Designing a minibinder for a DUF3558 domain-containing protein from Rhizobium

Target sequence: MALGKQLVSAAVAAFMGGVAHAADGPFGVSMGENPDTVGCKPTEIAGVYRCATLPKPHSAFEFYAVKSTPETGICWVKGIGTDIDTNAAGSSIRSKVDELGEQIALTYGKSEHDDWLMPGSIWSDYEDWMMGLLKDERIYAYKWSDPAKNALVLVYLSASASNSTTAYPVVEFSFSNKAKCDELIKKQEAGSF

Starting binder, 63 residues: MEPTEEEREAFKAAYKFFYELKKNDPNFTEEEFLKAKERFIELFPKLTKEVDAFMDAFYYKHF

Structure prediction before any mutation:
């Protein structure tokens, strides 16, 4: 009688403790994994794989990409956000990026926030915000330059515009093997000649 | 020190030229990008934070 109640309590505690995993990478992807094992398919771009989902997807993202070589395994992960309708001042996309930034900060700590209009831009009025984003004259982003977990060297969360009233979040995770990965892809492309 | 309007316009012109030239260049390397970023910092010392932000945004969008 008493052992059954204790076992139930211990099982619940063990189950709850098993959910937190400090070694898990972004979207459930670790540095060096094989794109096939996480469900990604090759694209026409050397080393780049498209993924409809990943082991731990997030509802803000429509699809994903990873970069990989046979020697490095996965070296980079990208989430492409679902389009969001927003006003000319970008209120909805700014709120979405801020919300995602707070969620990412739970794992990677404090970020640097980049909120810049290009010097000399004509899109300087309050209701020019989305035009600035669309023309690549505005930056709205959060950056982790030393995330110090999961073998990452960079996390970058930003807003992108599809048109003047539609935007989406984009997030990138660069692993410590990214530079080697990029070098190897370049060598493989050059080997075709 | 605040940049002059002439310095702001010069940055905009230089960055847009760089952007259009390099956004679809398959031969543009990370080493060349870092050199370009260093040159932007040298040319626009009153705008170092803006150079960092816009050059980094280019890198993450196109690499």

The site combines a largely nonpolar ridge, formed by the target's Trp116, Met118 and Pro119, with neighboring strands that expose Ile139, Leu154 and Tyr156. Charged target residues, including Asp136, Glu137 and Lys143, lie around it. The binder's first helix meets the loop from Met118 to Gly120, while its third helix lies across the strands. All structures and binding effects here are computed, not measured. Each step makes one or more substitutions in the binder and is compared with the parent, the best design so far.

Step 1, Tyr60Ile, is strongly disfavored by the calculation. In the parent, this third-helix tyrosine rests against the target's Leu154 and Tyr156, and the variant cannot be placed on the target reliably. A short, branched side chain probably cannot cover the surface that the flat ring does.

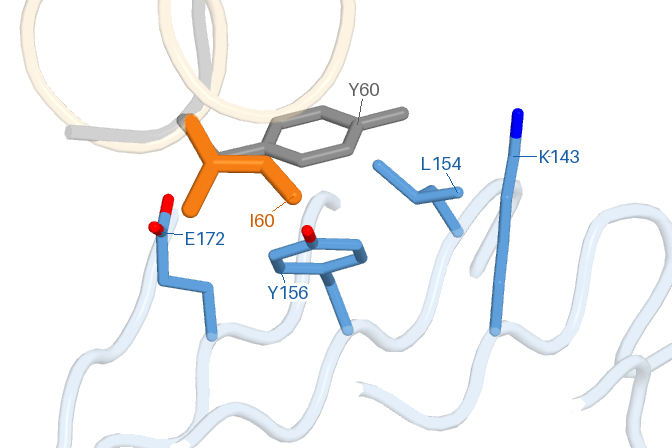
Tyr60Ile overlaid on the parent's pose near target Lys143, Leu154, Tyr156 and Glu172, with the old side chain gray, the new one orange and target residues blue. The close-ups each come from a single predicted structure, whose polar contacts are dashed; the text follows the consensus of the predictions, so the two can differ.

Step 2 makes Thr29Pro, and predicted affinity is much lower. Thr29 sits in a binder loop and touches the target's Lys186, but with proline no dependable complex emerges. One peripheral contact hardly explains so large a loss, so proline may be forcing the loop into an unsuitable shape.

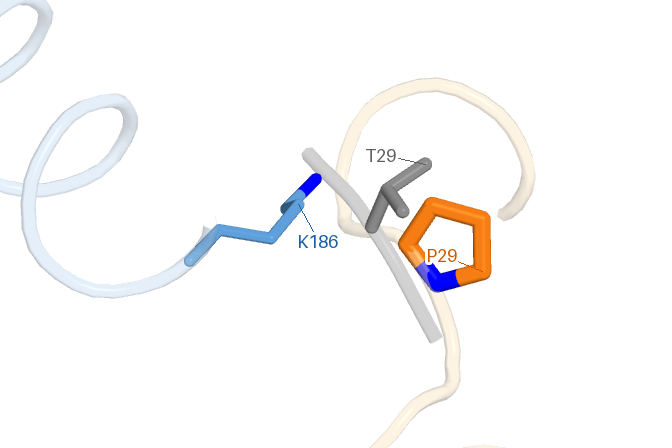
Thr29Pro overlaid on the parent's pose, beside target Lys186.

In step 3, Ala57Ile ranks far worse. The alanine's methyl group, on the third helix, meets the target's Ile139, and the variant has no trustworthy binding mode. The likely reason is space: where a helix lies close to a strand, even a chemically compatible side chain can be too big.

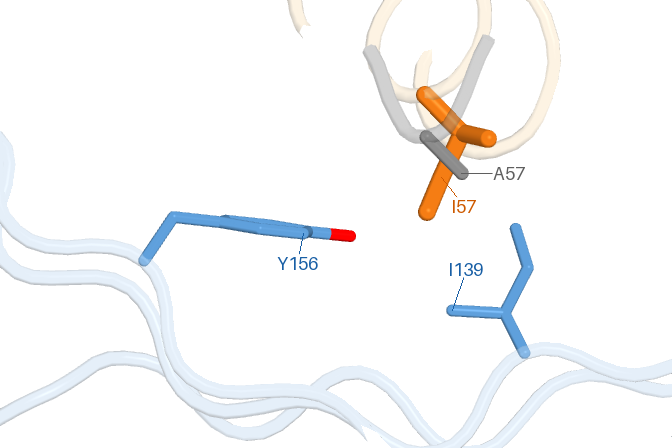
Ala57Ile with target Ile139 and Tyr156.

Step 4, Arg8Trp/Lys12Trp/Tyr15Ile/Ala57Trp, is predicted to weaken binding greatly. In the parent's first helix, Arg8 touches target Pro119, Lys12 and Tyr15 touch Met118, and Lys12 hydrogen-bonds to the Gly120 backbone. The variant's placement is uncertain. Tryptophan at 57 fits the crowding explanation, but the other substitutions could also be responsible.

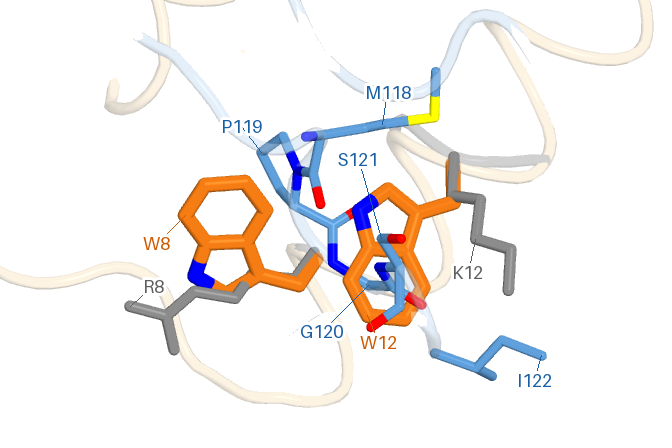
Lys12Trp and Arg8Trp overlaid on the parent's pose, beside target Met118 through Ile122.

Step 5 combines Glu50Trp/Asp56Gln/Tyr59His/Tyr60Met and ranks worse. Trp50 keeps the contacts with target Trp116 and Pro119 and adds a hydrogen bond to the Leu117 backbone, while Met60 holds Leu154 and Tyr156 and reaches Glu172. However, Gln56 trades a salt bridge with target Lys143 for simple contact with Lys143 and Tyr156, His59 gives up a faint touch on Lys178 and Asp182, and the binder's Phe54 loses Trp116. New contacts need not compensate for old ones.

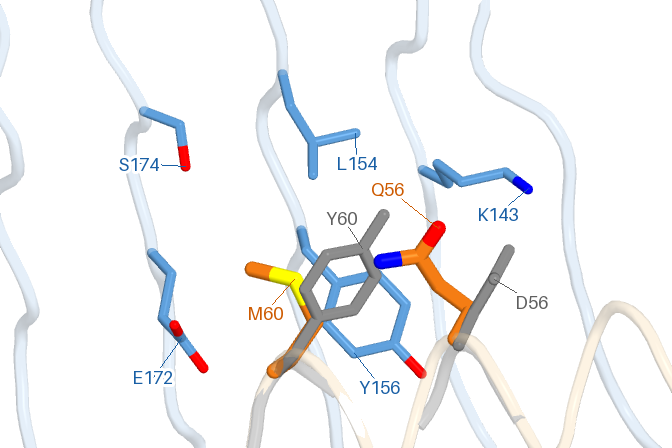
Tyr60Met and Asp56Gln among target Lys143, Leu154, Tyr156 and Glu172.

With Tyr19Val/Asp56Glu/Lys61Gln in step 6, predicted affinity falls sharply. The parent grips target Asp136 through a hydrogen bond from Tyr19 and a salt bridge from Lys61. Valine can offer no such bond, glutamine has no charge, and Glu56 lengthens the partner of target Lys143. No reliable complex is found, plausibly because Asp136 loses both partners.

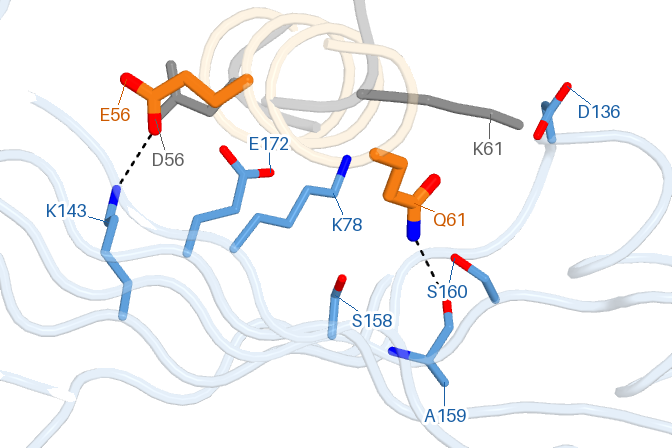
Lys61Gln and Asp56Glu, with target residues including Lys78, Asp136 and Lys143.

Step 7 is Tyr59Pro, which the calculation heavily disfavors. Tyr59 only grazes the target's Lys178 and Asp182, yet the variant finds no convincing position. Proline lacks the backbone NH that a helix needs, so it probably distorts the third helix and displaces the interface residues on either side.

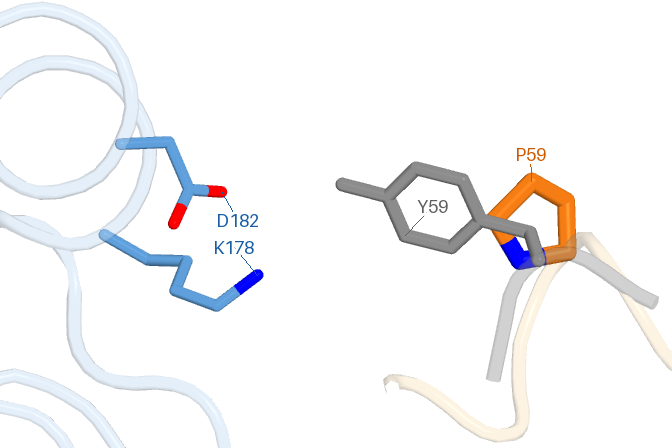
Tyr59Pro near target Lys178 and Asp182.

Step 8, Lys12His/Tyr19Arg/Ala53Val, is predicted to weaken binding. The binder settles in another pose, where Arg19 hydrogen-bonds to target Tyr168 and the Ala161 backbone instead of Asp136. His12 no longer holds Met118 and Gly120, and Val53 lacks the alanine's contact with Trp116. Since the whole binder moves, these losses say little about each side chain's own fit.

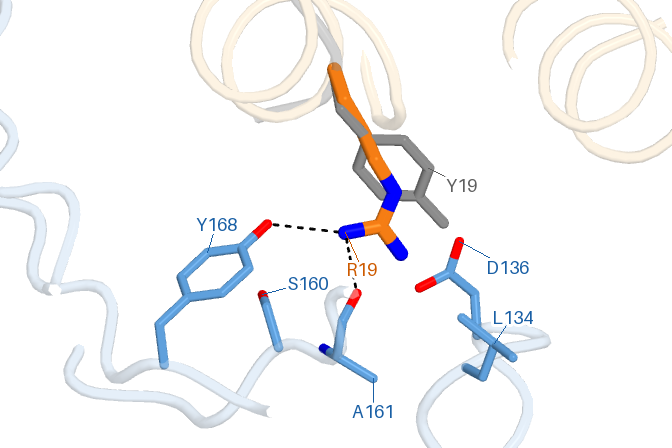
Tyr19Arg with the parent overlaid on the new pose, near target Asp136, Ala161 and Tyr168.

Phe11Tyr/Ala53Leu/Lys61His, in step 9, ranks much worse. It adds a hydroxyl to the ring that meets target Met118 and Pro119, enlarges the residue facing Trp116, and replaces the salt-bridge partner of Asp136 with a mostly neutral ring. The complex cannot be modelled with confidence, and any of these changes could be the cause.

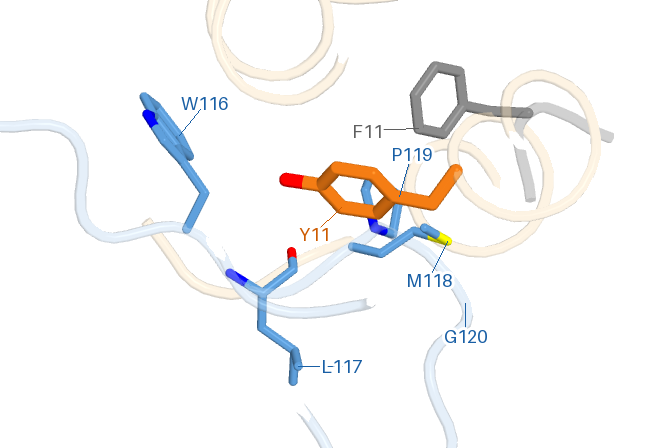
Phe11Tyr overlaid on the parent's pose, beside target Trp116 through Gly120.

Step 10 makes Glu50Val, and predicted affinity is higher. On the third helix, valine touches the same target residues as glutamate, Trp116 and Pro119, so the contact partners alone do not explain the gain. A reasonable inference is that these rings suit a compact nonpolar neighbor better than a carboxylate, which is costly to shield from water. This design becomes the parent.

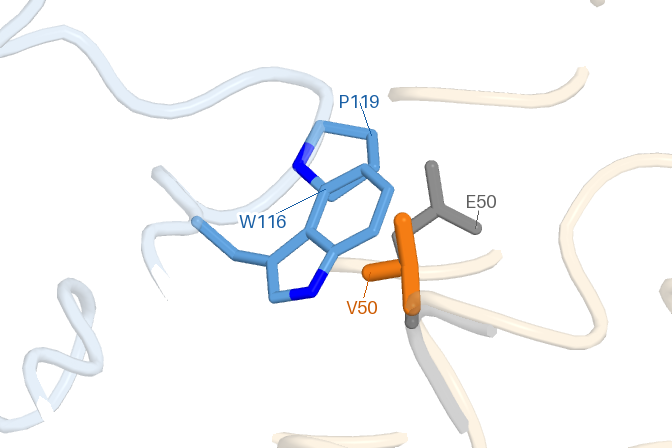
Glu50Val against target Trp116 and Pro119.

Step 11, Tyr15Trp/Val50Phe/Ala53Ser/Tyr60Leu, is strongly disfavored by the calculation. In the parent, these positions cover target Met118, Pro119, Trp116, Asp114 and the strand surface around Tyr156. The variant adopts a different pose in which none of the four makes lasting contact. Extra bulk on the ridge and loss of the ring at 60 are both suspects.

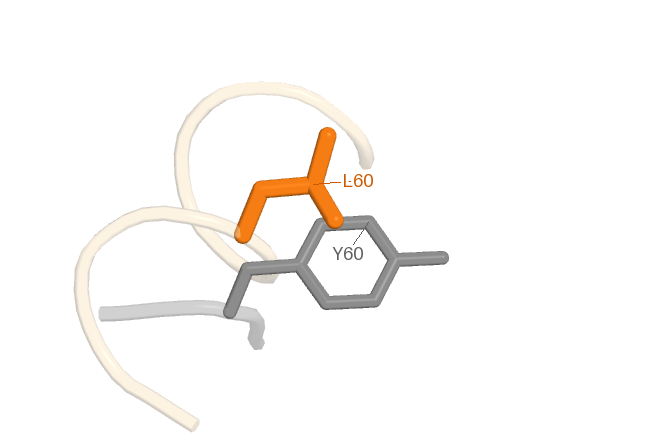
Tyr60Leu with the parent overlaid on the new pose, and no target residue close enough to draw.

In step 12, Phe11Val/Asp56Ser/Ala57Val gives a far lower predicted affinity. The binder shifts: Val11 misses target Met118 and Pro119, Ser56 has no salt bridge to Lys143, and Val57 merely brushes Leu134 instead of meeting Ile139. This agrees with limited room at 57, though the other two losses may matter as much.

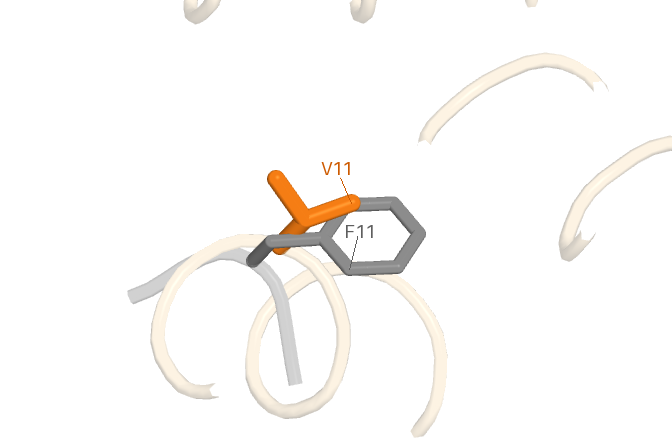
Phe11Val with the parent overlaid on the new pose, and no target residue within drawing range.

Step 13, Glu9Ser/Tyr19Phe/Lys61Ser, ranks far worse. Phe19 still touches target Asp136 but has no hydroxyl to bond with it, and Ser61 gives up the salt bridge for a marginal contact with Glu172. Ser9 loses only a slight touch on Gly120. As in step 6, the likeliest problem is a carboxylate left beside the binder without its polar partners.

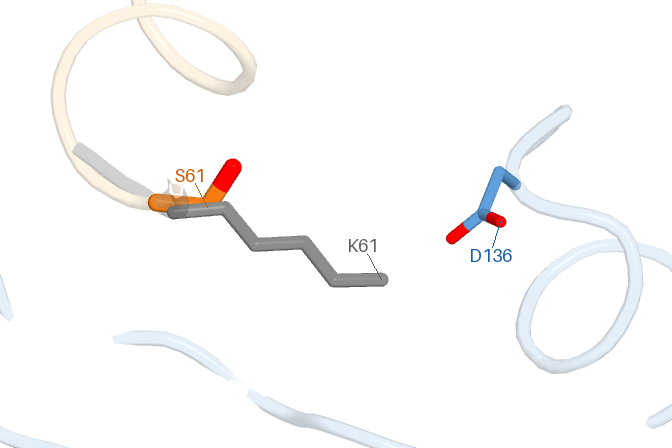
Lys61Ser with target Asp136.

Step 14 brings Arg8Val/Phe54Leu/Tyr60Ile and is predicted to weaken binding. The parent's Phe54 nestles among target Leu117, Met118 and Glu137 through Ile139, bridging two segments of the site. In the variant's altered pose, Leu54 has no stable contact, Val8 is away from Pro119, and Ile60 is off the strands. Tyr60Ile was already disfavored alone, so the loss cannot be assigned to position 54.

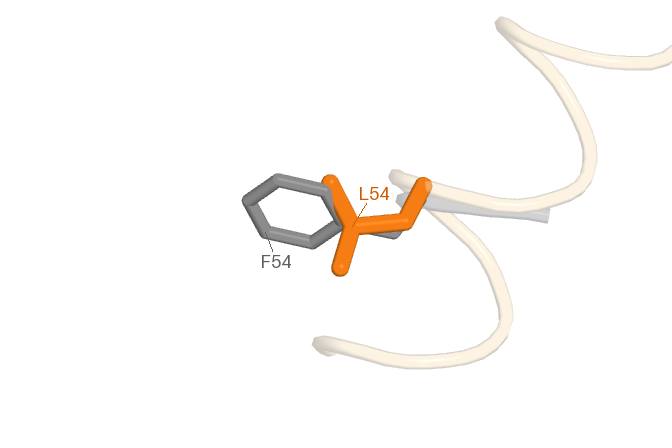
Phe54Leu with the parent overlaid on the new pose, and no target residue near enough to show.

Step 15, Arg8Lys/Lys12Arg/Ala53Val/Phe63His, is favored by the calculation. Lys8 stays on target Pro119, Arg12 stays on Met118 and Gly120 without the earlier hydrogen bond, and His63 keeps its backbone's bond to Lys67. Val53 adds Ile139 to its contacts with Asp114 and Trp116. Elsewhere, the binder's Glu32 and Lys49 gain salt bridges to target Lys186 and Glu112, although its Glu31 nears the like-charged Glu183, its Phe11 and Leu47 lose Pro119, and its Phe54 loses Arg138.

Valine may fill a small gap, but it is not tested alone, and it also appeared in the disfavored step 8 among different substitutions. All four changes pass into the new parent.

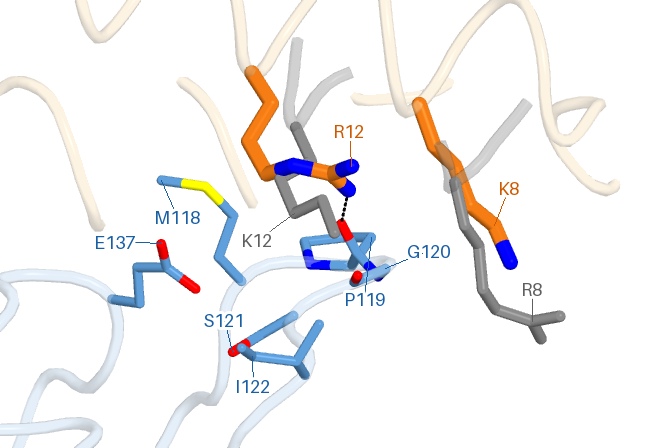
Lys12Arg and Arg8Lys beside target Met118 through Ile122 and Glu137.

In step 16, Arg12Glu/Asp52Tyr/Val53Leu/Tyr59Asn is predicted to weaken binding substantially. The binder moves, and all four positions lose their hold. Gone are Arg12's contacts with the target loop, Asp52's salt bridge to Lys143, Val53's fit against Trp116 and Ile139, and the hydrogen bonds that Tyr59 makes to Lys178 and Asp182 in this parent. Charge reversal at 12 or crowding at 53 could contribute.

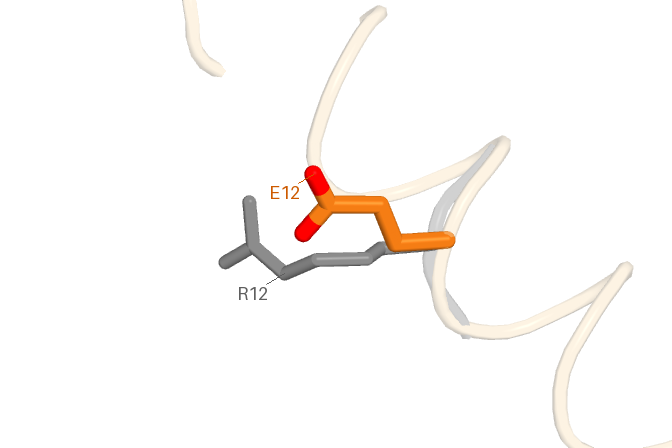
Arg12Glu with the parent overlaid on the new pose, and no target residue close enough to appear.

Step 17, Phe17Glu/Phe54Tyr/Met55Leu, ranks better. Positions 17 and 55 make no persistent target contact before or after. Tyr54 retains the contacts with target Trp116, Met118, Glu137 and Ile139, loses Leu117, and gains hydrogen bonds to the backbones of Trp116, Met118 and Glu137. Its hydroxyl probably satisfies polar groups that phenylalanine could only cover, though the other two substitutions might help indirectly. All three are kept.

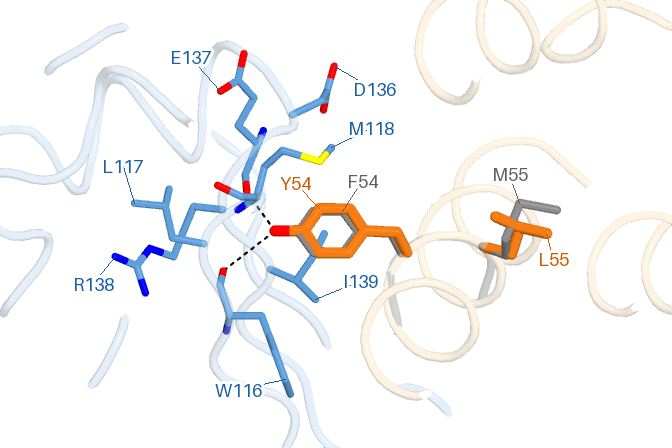
Phe54Tyr and Met55Leu, with target Trp116 through Met118 and Asp136 through Ile139.

That design is the best overall. It carries Arg8Lys/Lys12Arg/Phe17Glu/Glu50Val/Ala53Val/Phe54Tyr/Met55Leu/Phe63His, ranks far better than the start, and has a confidently predicted interface.

Final binder: MEPTEEEKEAFRAAYKEFYELKKNDPNFTEEEFLKAKERFIELFPKLTKVVDVYLDAFYYKHH

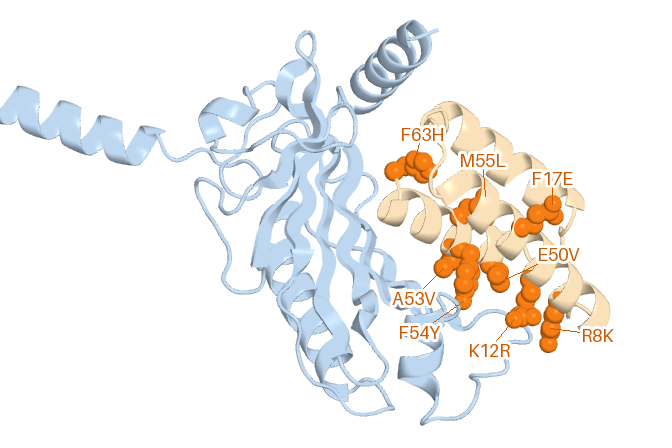
The final complex, with the target pale blue, the binder pale orange and side chains that differ from the start as orange spheres.

The predictions favor a third helix that fits the target closely: compact nonpolar residues at binder positions 50 and 53 against Trp116, a tyrosine at 54 that both packs and bonds to the target backbone, alanine at 57 over Ile139, and tyrosine at 60 over Leu154 and Tyr156. On the first helix, the favored designs keep Phe11 and Tyr15 against target Met118, with long, positive side chains at 8 and 12 along the loop.

Around this core, they retain polar partners for the target's charges: Tyr19 and Lys61 for Asp136, Lys16 for Glu137, and Asp52 and Asp56 for Lys143. The single substitutions argue against glutamate at 50, isoleucine at 57 or 60, and proline at 29 or 59. The combined substitutions give less certain evidence, but suggest avoiding large rings at 50, leucine at 53, and any change that leaves Asp136 or Lys143 without its partners.